The target was a cupin from unclassified Betaproteobacteria, possibly one domain of a larger protein: MPNHFSFDEPAPLPEIDFPRPDRLISGNPQRTTWNRYEREGVFAGEWACEVGAWRIEFGPHMHEYFQVISGRCRVTDDNGVTKEYGPGDSFVGGPGLAGTFEVIEPILKRYMIVDRPV

Our starting point was this 63-residue minibinder: DREELLAEAYKEFVEENPEAADAHIVVKASKFRKYLKKKGLAGLANFTSEELAAAEEYVLKNQ

In silico complex, binder last:
Amino acid sequence: MPNHFSFDEPAPLPEIDFPRPDRLISGNPQRTTWNRYEREGVFAGEWACEVGAWRIEFGPHMHEYFQVISGRCRVTDDNGVTKEYGPGDSFVGGPGLAGTFEVIEPILKRYMIVDRPV
Amino acid sequence: DREELLAEAYKEFVEENPEAADAHIVVKASKFRKYLKKKGLAGLANFTSEELAAAEEYVLKNQ
Repeated sequence: MPNHFSFDEPAPLPEIDFPRPDRLISGNPQRTTWNRYEREGVFAGEWACEVGAWRIEFGPHMHEYFQVISGRCRVTDDNGVTKEYGPGDSFVGGPGLAGTFEVIEPILKRYMIVDRPV
Repeated sequence: DREELLAEAYKEFVEENPEAADAHIVVKASKFRKYLKKKGLAGLANFTSEELAAAEEYVLKNQ
């Protein structure tokens, strides 16, 4: 794995999944992940998702940054705080984030996830 | 039987790591590979995304 690279390089083969049925709120959105970097609990890549919503819960060591490239999503936490993200907007979520992730318009985002013990 | 072993290991994995069941697919797969290696099941750590999906489906159907 190279120590630096551009997301303009050819994408890796995608991983396809769907929200767990017991977490699903609306739709049945296909999620597509192009994971470009994976080292020591650090992940970076691109992610696309159809319209839908599902419950999320971040573990005790998980942090995520993403920037929306196209589309639109909304995150609502269990305290009722809601924020919406469109093209160019950035998100940071940390350990214990619990709530709802909703895709309002088919989305493409670029992410970095850190999930490792301190 | 590989499918059965993966499904049993995945069940134990999510019981011990309940947050992993909700993790992004690449995070979940990474953690499950480490779990398999720790349990002496390193031969299963080369599972495909299809095999992981099948293991998860089995566990959800049999809860």

The site lay largely on the target's strands, where the nonpolar Phe43 and Ile113 sat among the acidic Glu15, Asp17, Glu38 and Asp115. The binder covered this surface with its third helix and the preceding loop, while its second and fourth helices reached toward the target's Arg20 and Arg23. Every structure and outcome you will meet came from prediction, and no binding was measured. Each mutant was built on the best design so far, which I'll call the reference, and compared with it.

## A21G

Let's begin in the binder's second helix, where Ala21 rested against the target's Arg20. Removing its methyl group was predicted to be harmless, though no help, and the reference stayed. Gly21 made a backbone hydrogen bond to Arg20, while the binder's Val27 lost touch with the target's Ile113. Perhaps the small gains and losses cancelled.

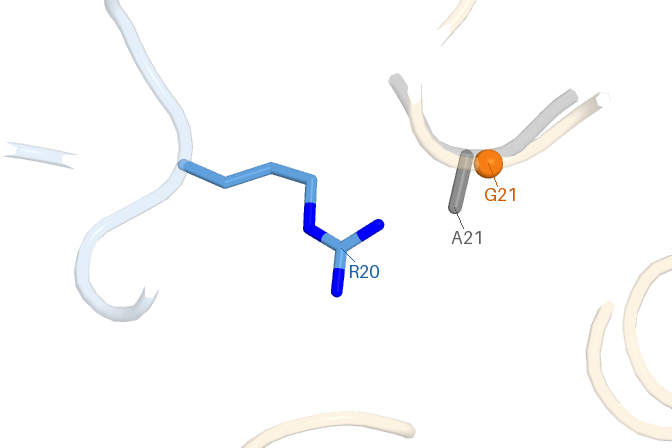
A21G beside the target's Arg20, with the old side chain in gray, the new one in orange and target residues in blue. These views use one predicted model apiece and draw its polar contacts as dashes; the description keeps to bonds found in a majority of the models.

## A7L + H24S + S49N

The binder's loop residue His24 lay against the target's Thr33, Trp47 and Ile113. Ser49 only grazed the target's Glu15, and Ala7 had no lasting contact.

The modelled interaction got weaker, and the mutant was dropped. It had no reliable placement from which to read contacts. I would suspect H24S, since serine cannot fill the space of a ring, but it was not tested alone.

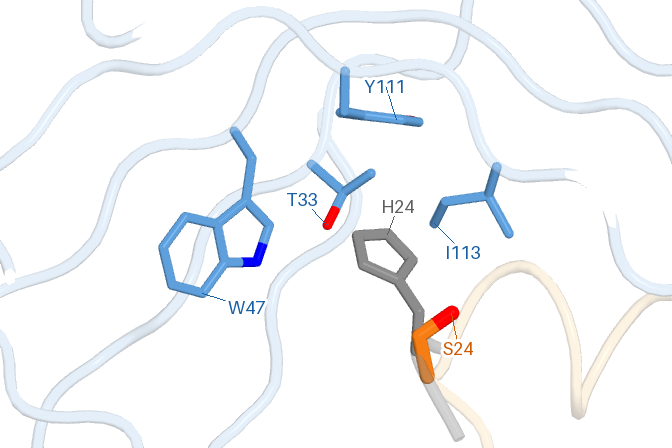
H24S with the target's Thr33, Trp47, Tyr111 and Ile113.

## E19W + V26D + S30G

On the binder, Glu19 touched the target's Gly59 and Pro60, and Val26 touched its Asn35 and Phe43. Ser30 also met Phe43 and hydrogen-bonded to the target's Glu38.

Predicted binding hardly moved, so we kept the reference. Trp19 extended to the target's Asp115, and Asp26 left Phe43 but hydrogen-bonded to the target's Asn35 and Tyr111. Gly30 merely brushed Glu38. New polar contacts may have paid for those given up.

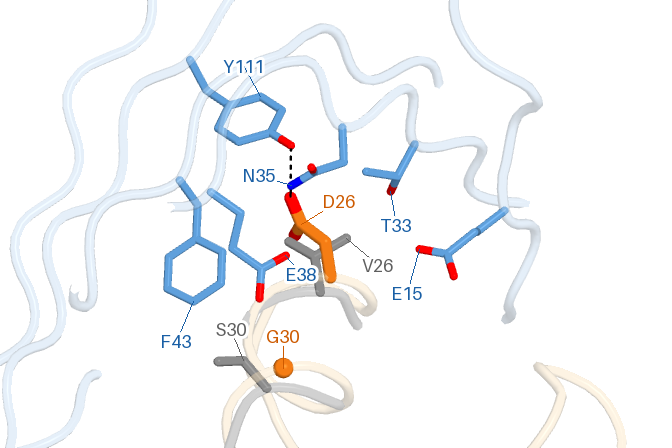
V26D + S30G among the target's Thr33, Asn35, Glu38, Phe43 and Tyr111.

## D22Y

The binder's Asp22 formed salt bridges with the target's Arg20 and Arg23, but also sat near the like charge of its Glu57. Would you give up those bridges?

The change was computed to be neutral, and the reference stood. Tyr22 lay against both arginines. An aromatic ring suits arginine's flat, charged end, and that contact, with relief from the repulsion, plausibly replaced the bridges.

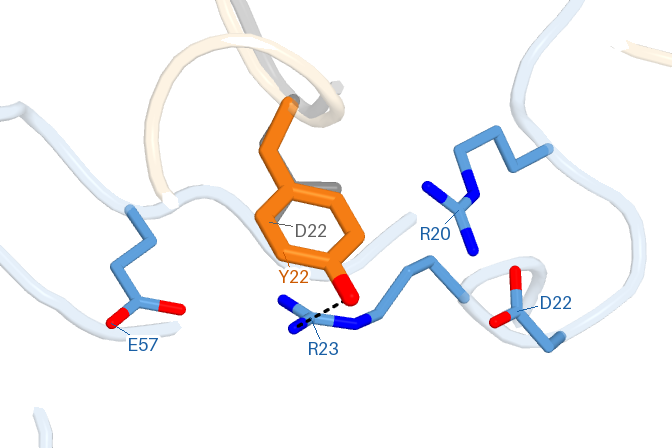
D22Y near the target's Arg20, Arg23 and Glu57.

## D22A + I25E + V27L

Here Asp22, with its arginine bridges, changed along with two residues of the binder's third helix. Ile25 had leaned on the target's Glu15 and Asp17, and Val27 on its Phe43, Ile113 and Asp115.

This mutant was far less likely to bind, by the model, and was set aside with its position uncertain. Glutamate at 25 would face two acids, alanine would offer the arginines little, and leucine might crowd its neighbors. Any of these could have contributed.

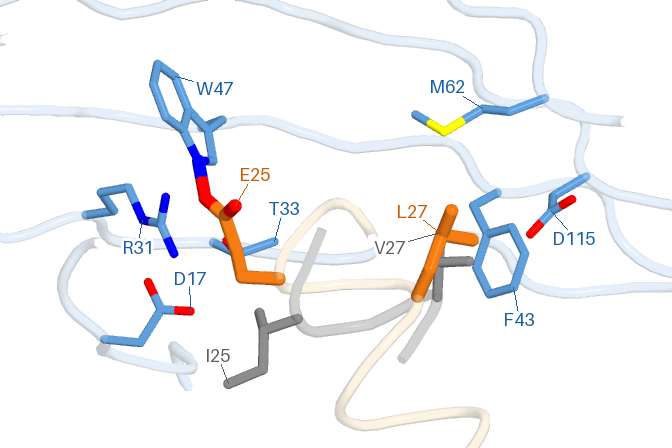
I25E + V27L with target residues including Asp17, Phe43 and Asp115.

## A21Y

We returned to the binder's Ala21 and its contact with the target's Arg20, now with a large aromatic side chain. The mutant was predicted to bind more tightly and became the reference.

Tyr21 both pressed against Arg20 and hydrogen-bonded to it through the backbone, and the binder's Leu60 now met the target's Pro21. Glycine had made the backbone bond without benefit, so the ring's contact, or the accompanying shift, probably mattered.

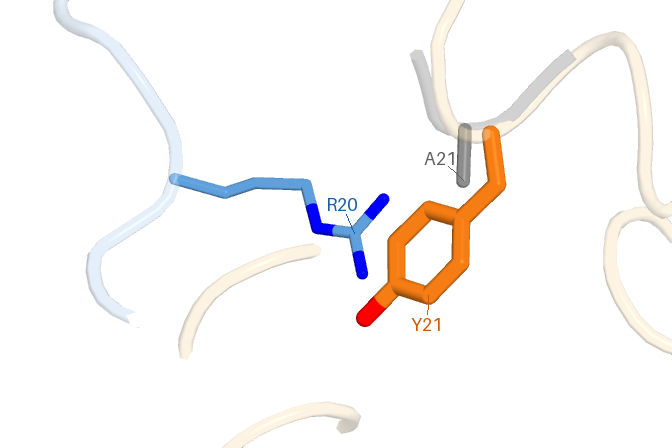
A21Y next to the target's Arg20.

## L60V

Leu60, in the binder's fourth helix, now rested on the target's Pro21. Shortening it left the modelled interaction about as strong, and the change was not kept. Valine still reached the proline, suggesting that either nonpolar side chain sufficed.

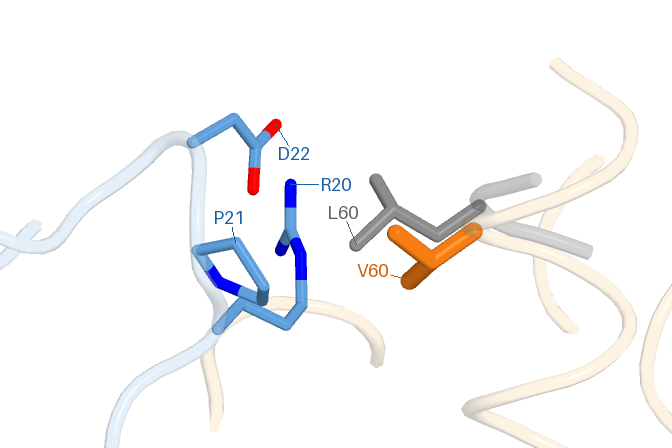
L60V alongside the target's Arg20, Pro21 and Asp22.

## S30T + E56F + L60S

The binder's Ser30 sat against the target's Glu38 and Phe43, Glu56 against its Arg20, and Leu60 against its Pro21.

Together the changes were computed to be highly unfavorable, so we discarded them. The model could not settle on a complex. Threonine's extra methyl may have crowded position 30, while the fourth helix lost both an acid near arginine and a nonpolar contact.

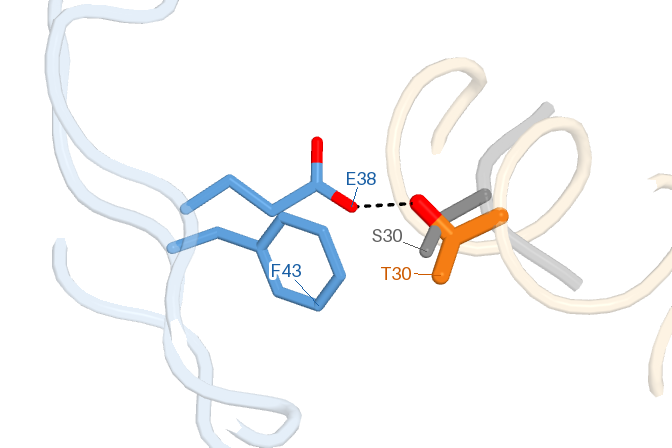
S30T beside the target's Glu38 and Phe43.

## L5E + Y21E + H24S

The binder's Leu5 had no persistent target contact. Tyr21 held the target's Arg20, and His24 touched its Thr33, Trp47 and Ile113.

The modelled interaction became much weaker, with no trustworthy arrangement, and the reference remained. Two rings had left the interface, and a charge at position 5 might have disturbed the binder's own fold. H24S had again appeared in a setback, though again in company.

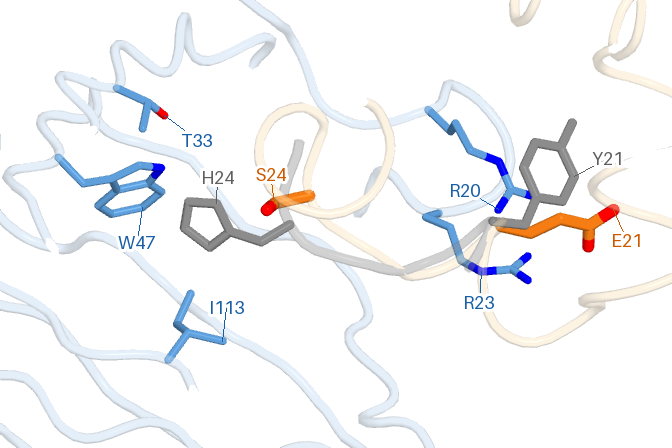
Y21E + H24S, laid onto the earlier design's pose, with the target's Arg20, Arg23, Thr33, Trp47 and Ile113.

## E19D + K31E + E56F

The binder's Lys31 formed a salt bridge with the target's Asp115. Glu19 lay by the target's Gly59 and Pro60, and Glu56 by its Arg20.

This set was predicted to be very harmful and was rejected. No dependable structure emerged, but reversing the charge at 31 would turn attraction into repulsion. E56F, shared with an earlier steep loss, was also a suspect.

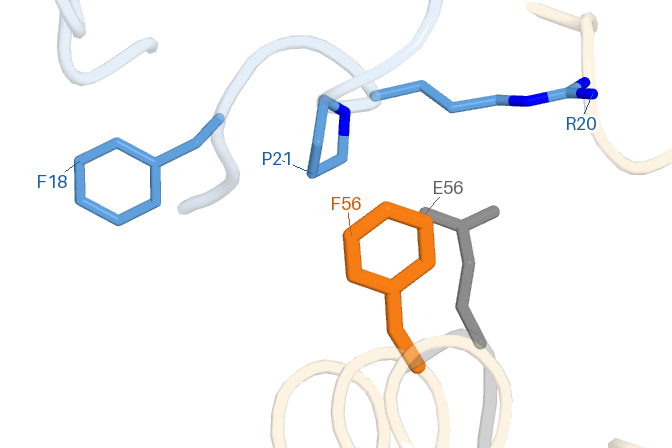
E56F near the target's Phe18, Arg20 and Pro21.

## Y21A + I25F + A29K

This mutant took the binder's Tyr21, on the target's Arg20, back to alanine. In the third helix, Ile25 had been touching the target's Asp17, and Ala29 had no regular partner.

The modelled interaction got stronger, giving us a new reference. Phe25 spanned the target's Glu15 and Asp17, Lys29 made a salt bridge with Glu15, and Ala21 kept the backbone bond to Arg20. The binder's His24 left the target's Trp47, meeting its Phe58 and hydrogen-bonding to its Glu64. Broader coverage and a complementary charge probably outweighed the lost tyrosine, although I cannot divide the credit.

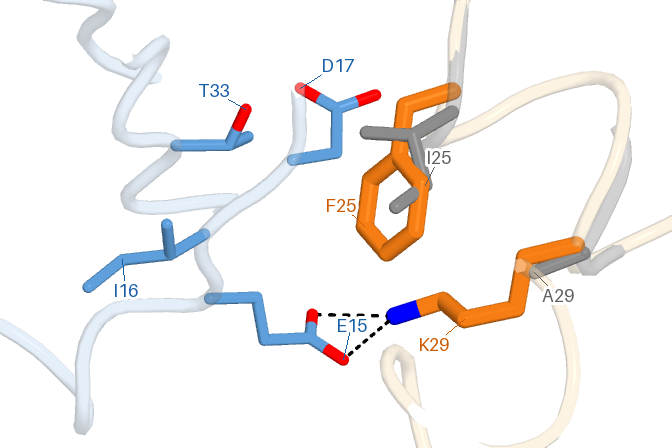
I25F + A29K with the target's Glu15, Ile16, Asp17 and Thr33.

## E8K + A20M + L60V

Neither Glu8 nor Ala20 of the binder had a consistent target contact, while Leu60 now lay on the target's Asp22.

The mutant was predicted to bind more weakly, and we left it behind. Lys8 found no partner, Met20 skimmed the target's Asp115, and Val60 only just reached its Arg20 and Asp22. The fourth helix may have loosened, but the binder's Lys31 gained contact with Asp115, so the contacts gave no clear explanation.

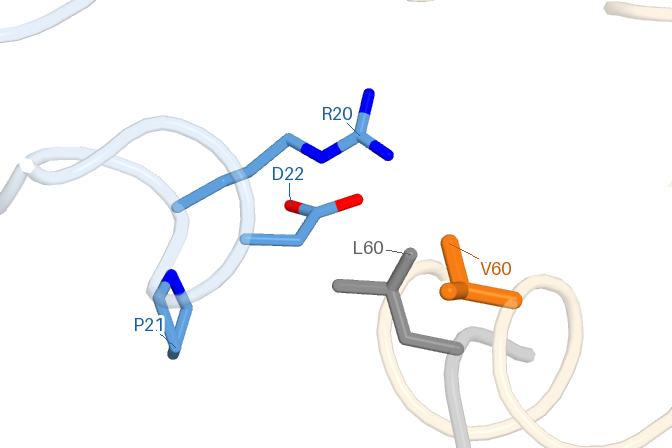
L60V by the target's Arg20, Pro21 and Asp22.

## V14L + L60V + K61E

Leu60, still on the target's Asp22, changed this time with the binder's Val14 and Lys61, neither of which had a stable hold on the target.

By the model, this mutant was more likely to bind, and it took over as the reference. Val60 sat against the target's Arg20 and Asp22, and the binder's terminal Gln63 hydrogen-bonded to both. Leu14 lightly touched Arg20, and Glu61 had no partner. Meanwhile the binder's Ala21 and Asp22 lost their bonds to Arg20. The binder's tail apparently settled better, but L60V had already appeared in neutral and unfavorable mutants, so its value probably depended on context.

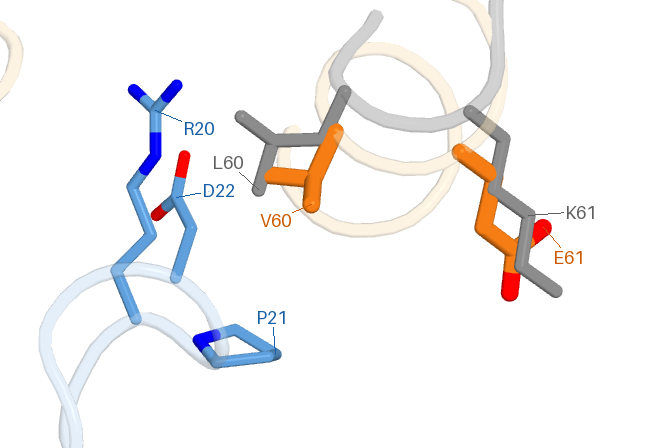
L60V + K61E with the target's Arg20, Pro21 and Asp22.

## S30Q + K31Q + E56M

The binder's Ser30 was bonded to the target's Glu38 beside Phe43, Lys31 paired with its Asp115, and Glu56 touched its Arg20.

Predicted binding fell sharply, and the reference held. With no credible pose, I can only infer why: two complementary charges were gone, and glutamine may have been too large for position 30.

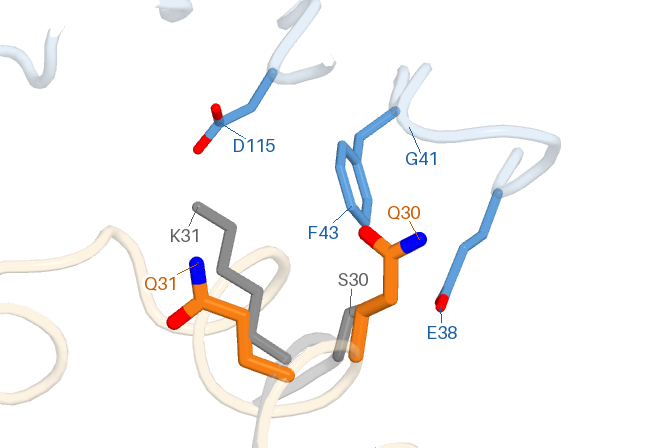
S30Q + K31Q facing the target's Glu38, Gly41, Phe43 and Asp115.

## E8K

Next came a lone charge reversal at Glu8, in the binder's first helix, which had no steady partner on the target. It made no appreciable difference to predicted binding and was not adopted. Lys8 found no partner either, suggesting that the earlier loss with E8K owed more to its companions.

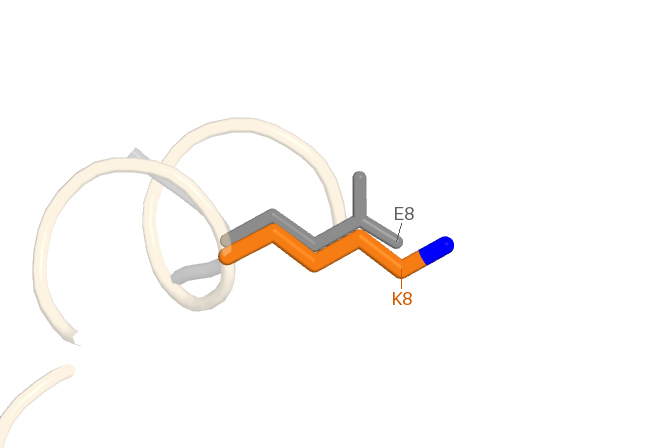
E8K, with no target residue close enough to be drawn.

## D22H + S49D + V60K

The binder's Asp22 bridged to the target's Arg23 and lay against its Glu57. Ser49 grazed the target's Ile16, and Val60 touched its Arg20 and Asp22.

The model judged this mutant much less likely to bind and could not place it with confidence, so it was dropped. Lysine at 60 might repel Arg20, and aspartate at 49 would approach an acidic strand. The lost bridge alone seemed a poorer explanation, since D22Y had been tolerated.

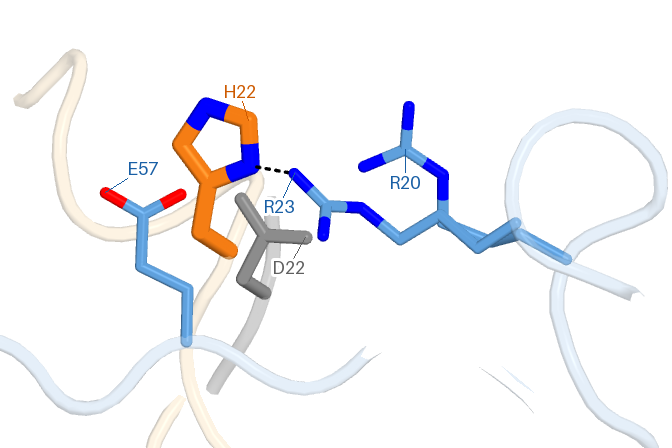
D22H among the target's Arg20, Arg23 and Glu57.

## A42E

Ala42 sat in a binder loop without sustained target contact. Adding an acid there was predicted to be harmless but brought no gain, leaving the reference in place. Glu42 presumably lay too far from the site to matter.

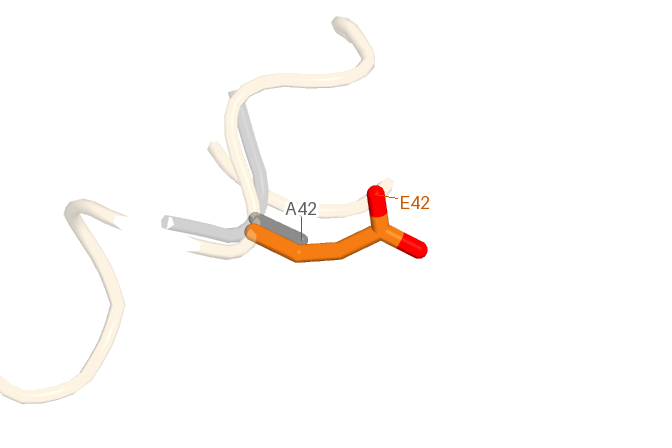
A42E, with no target residue near enough to show.

## What this target wants

The best design carried V14L + I25F + A29K + L60V + K61E, with position 21 back at alanine. It was predicted to bind far more tightly than the start, with a confidently modelled interface.

Its sequence was: DREELLAEAYKEFLEENPEAADAHFVVKKSKFRKYLKKKGLAGLANFTSEELAAAEEYVVENQ

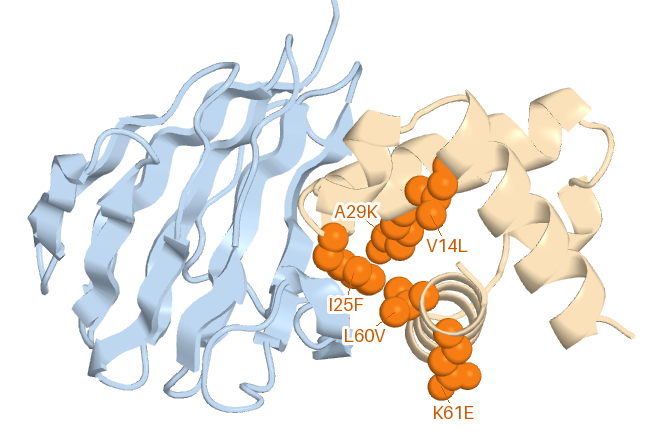
The final complex, with the target in pale blue, the binder in pale orange and side chains that differ from the start as orange spheres.

The predictions favored a third helix that combined nonpolar contact with positive charge. The binder's Phe25 covered the target's Glu15 and Asp17, Val26 and Val27 met its Phe43, and Lys29 and Lys31 paired with its Glu15 and Asp115. A small Ser30 bonded to the target's Glu38. Just before that helix, His24 offered a ring to the target's Phe58, Met62 and Ile113, and a hydrogen bond to its Glu64.

Around the target's arginines, the model accepted aspartate or tyrosine at binder position 22. It favored keeping Glu56, with a nonpolar residue at 60 and a polar Gln63 against the target's Arg20 and Asp22.

The predictions argued against shrinking His24, enlarging Ser30, putting acids at 25 or 31, removing the charge at 31 or 56, and making 60 polar or charged. Those warnings all came from combined changes, so take each as a suspicion that a single change could test.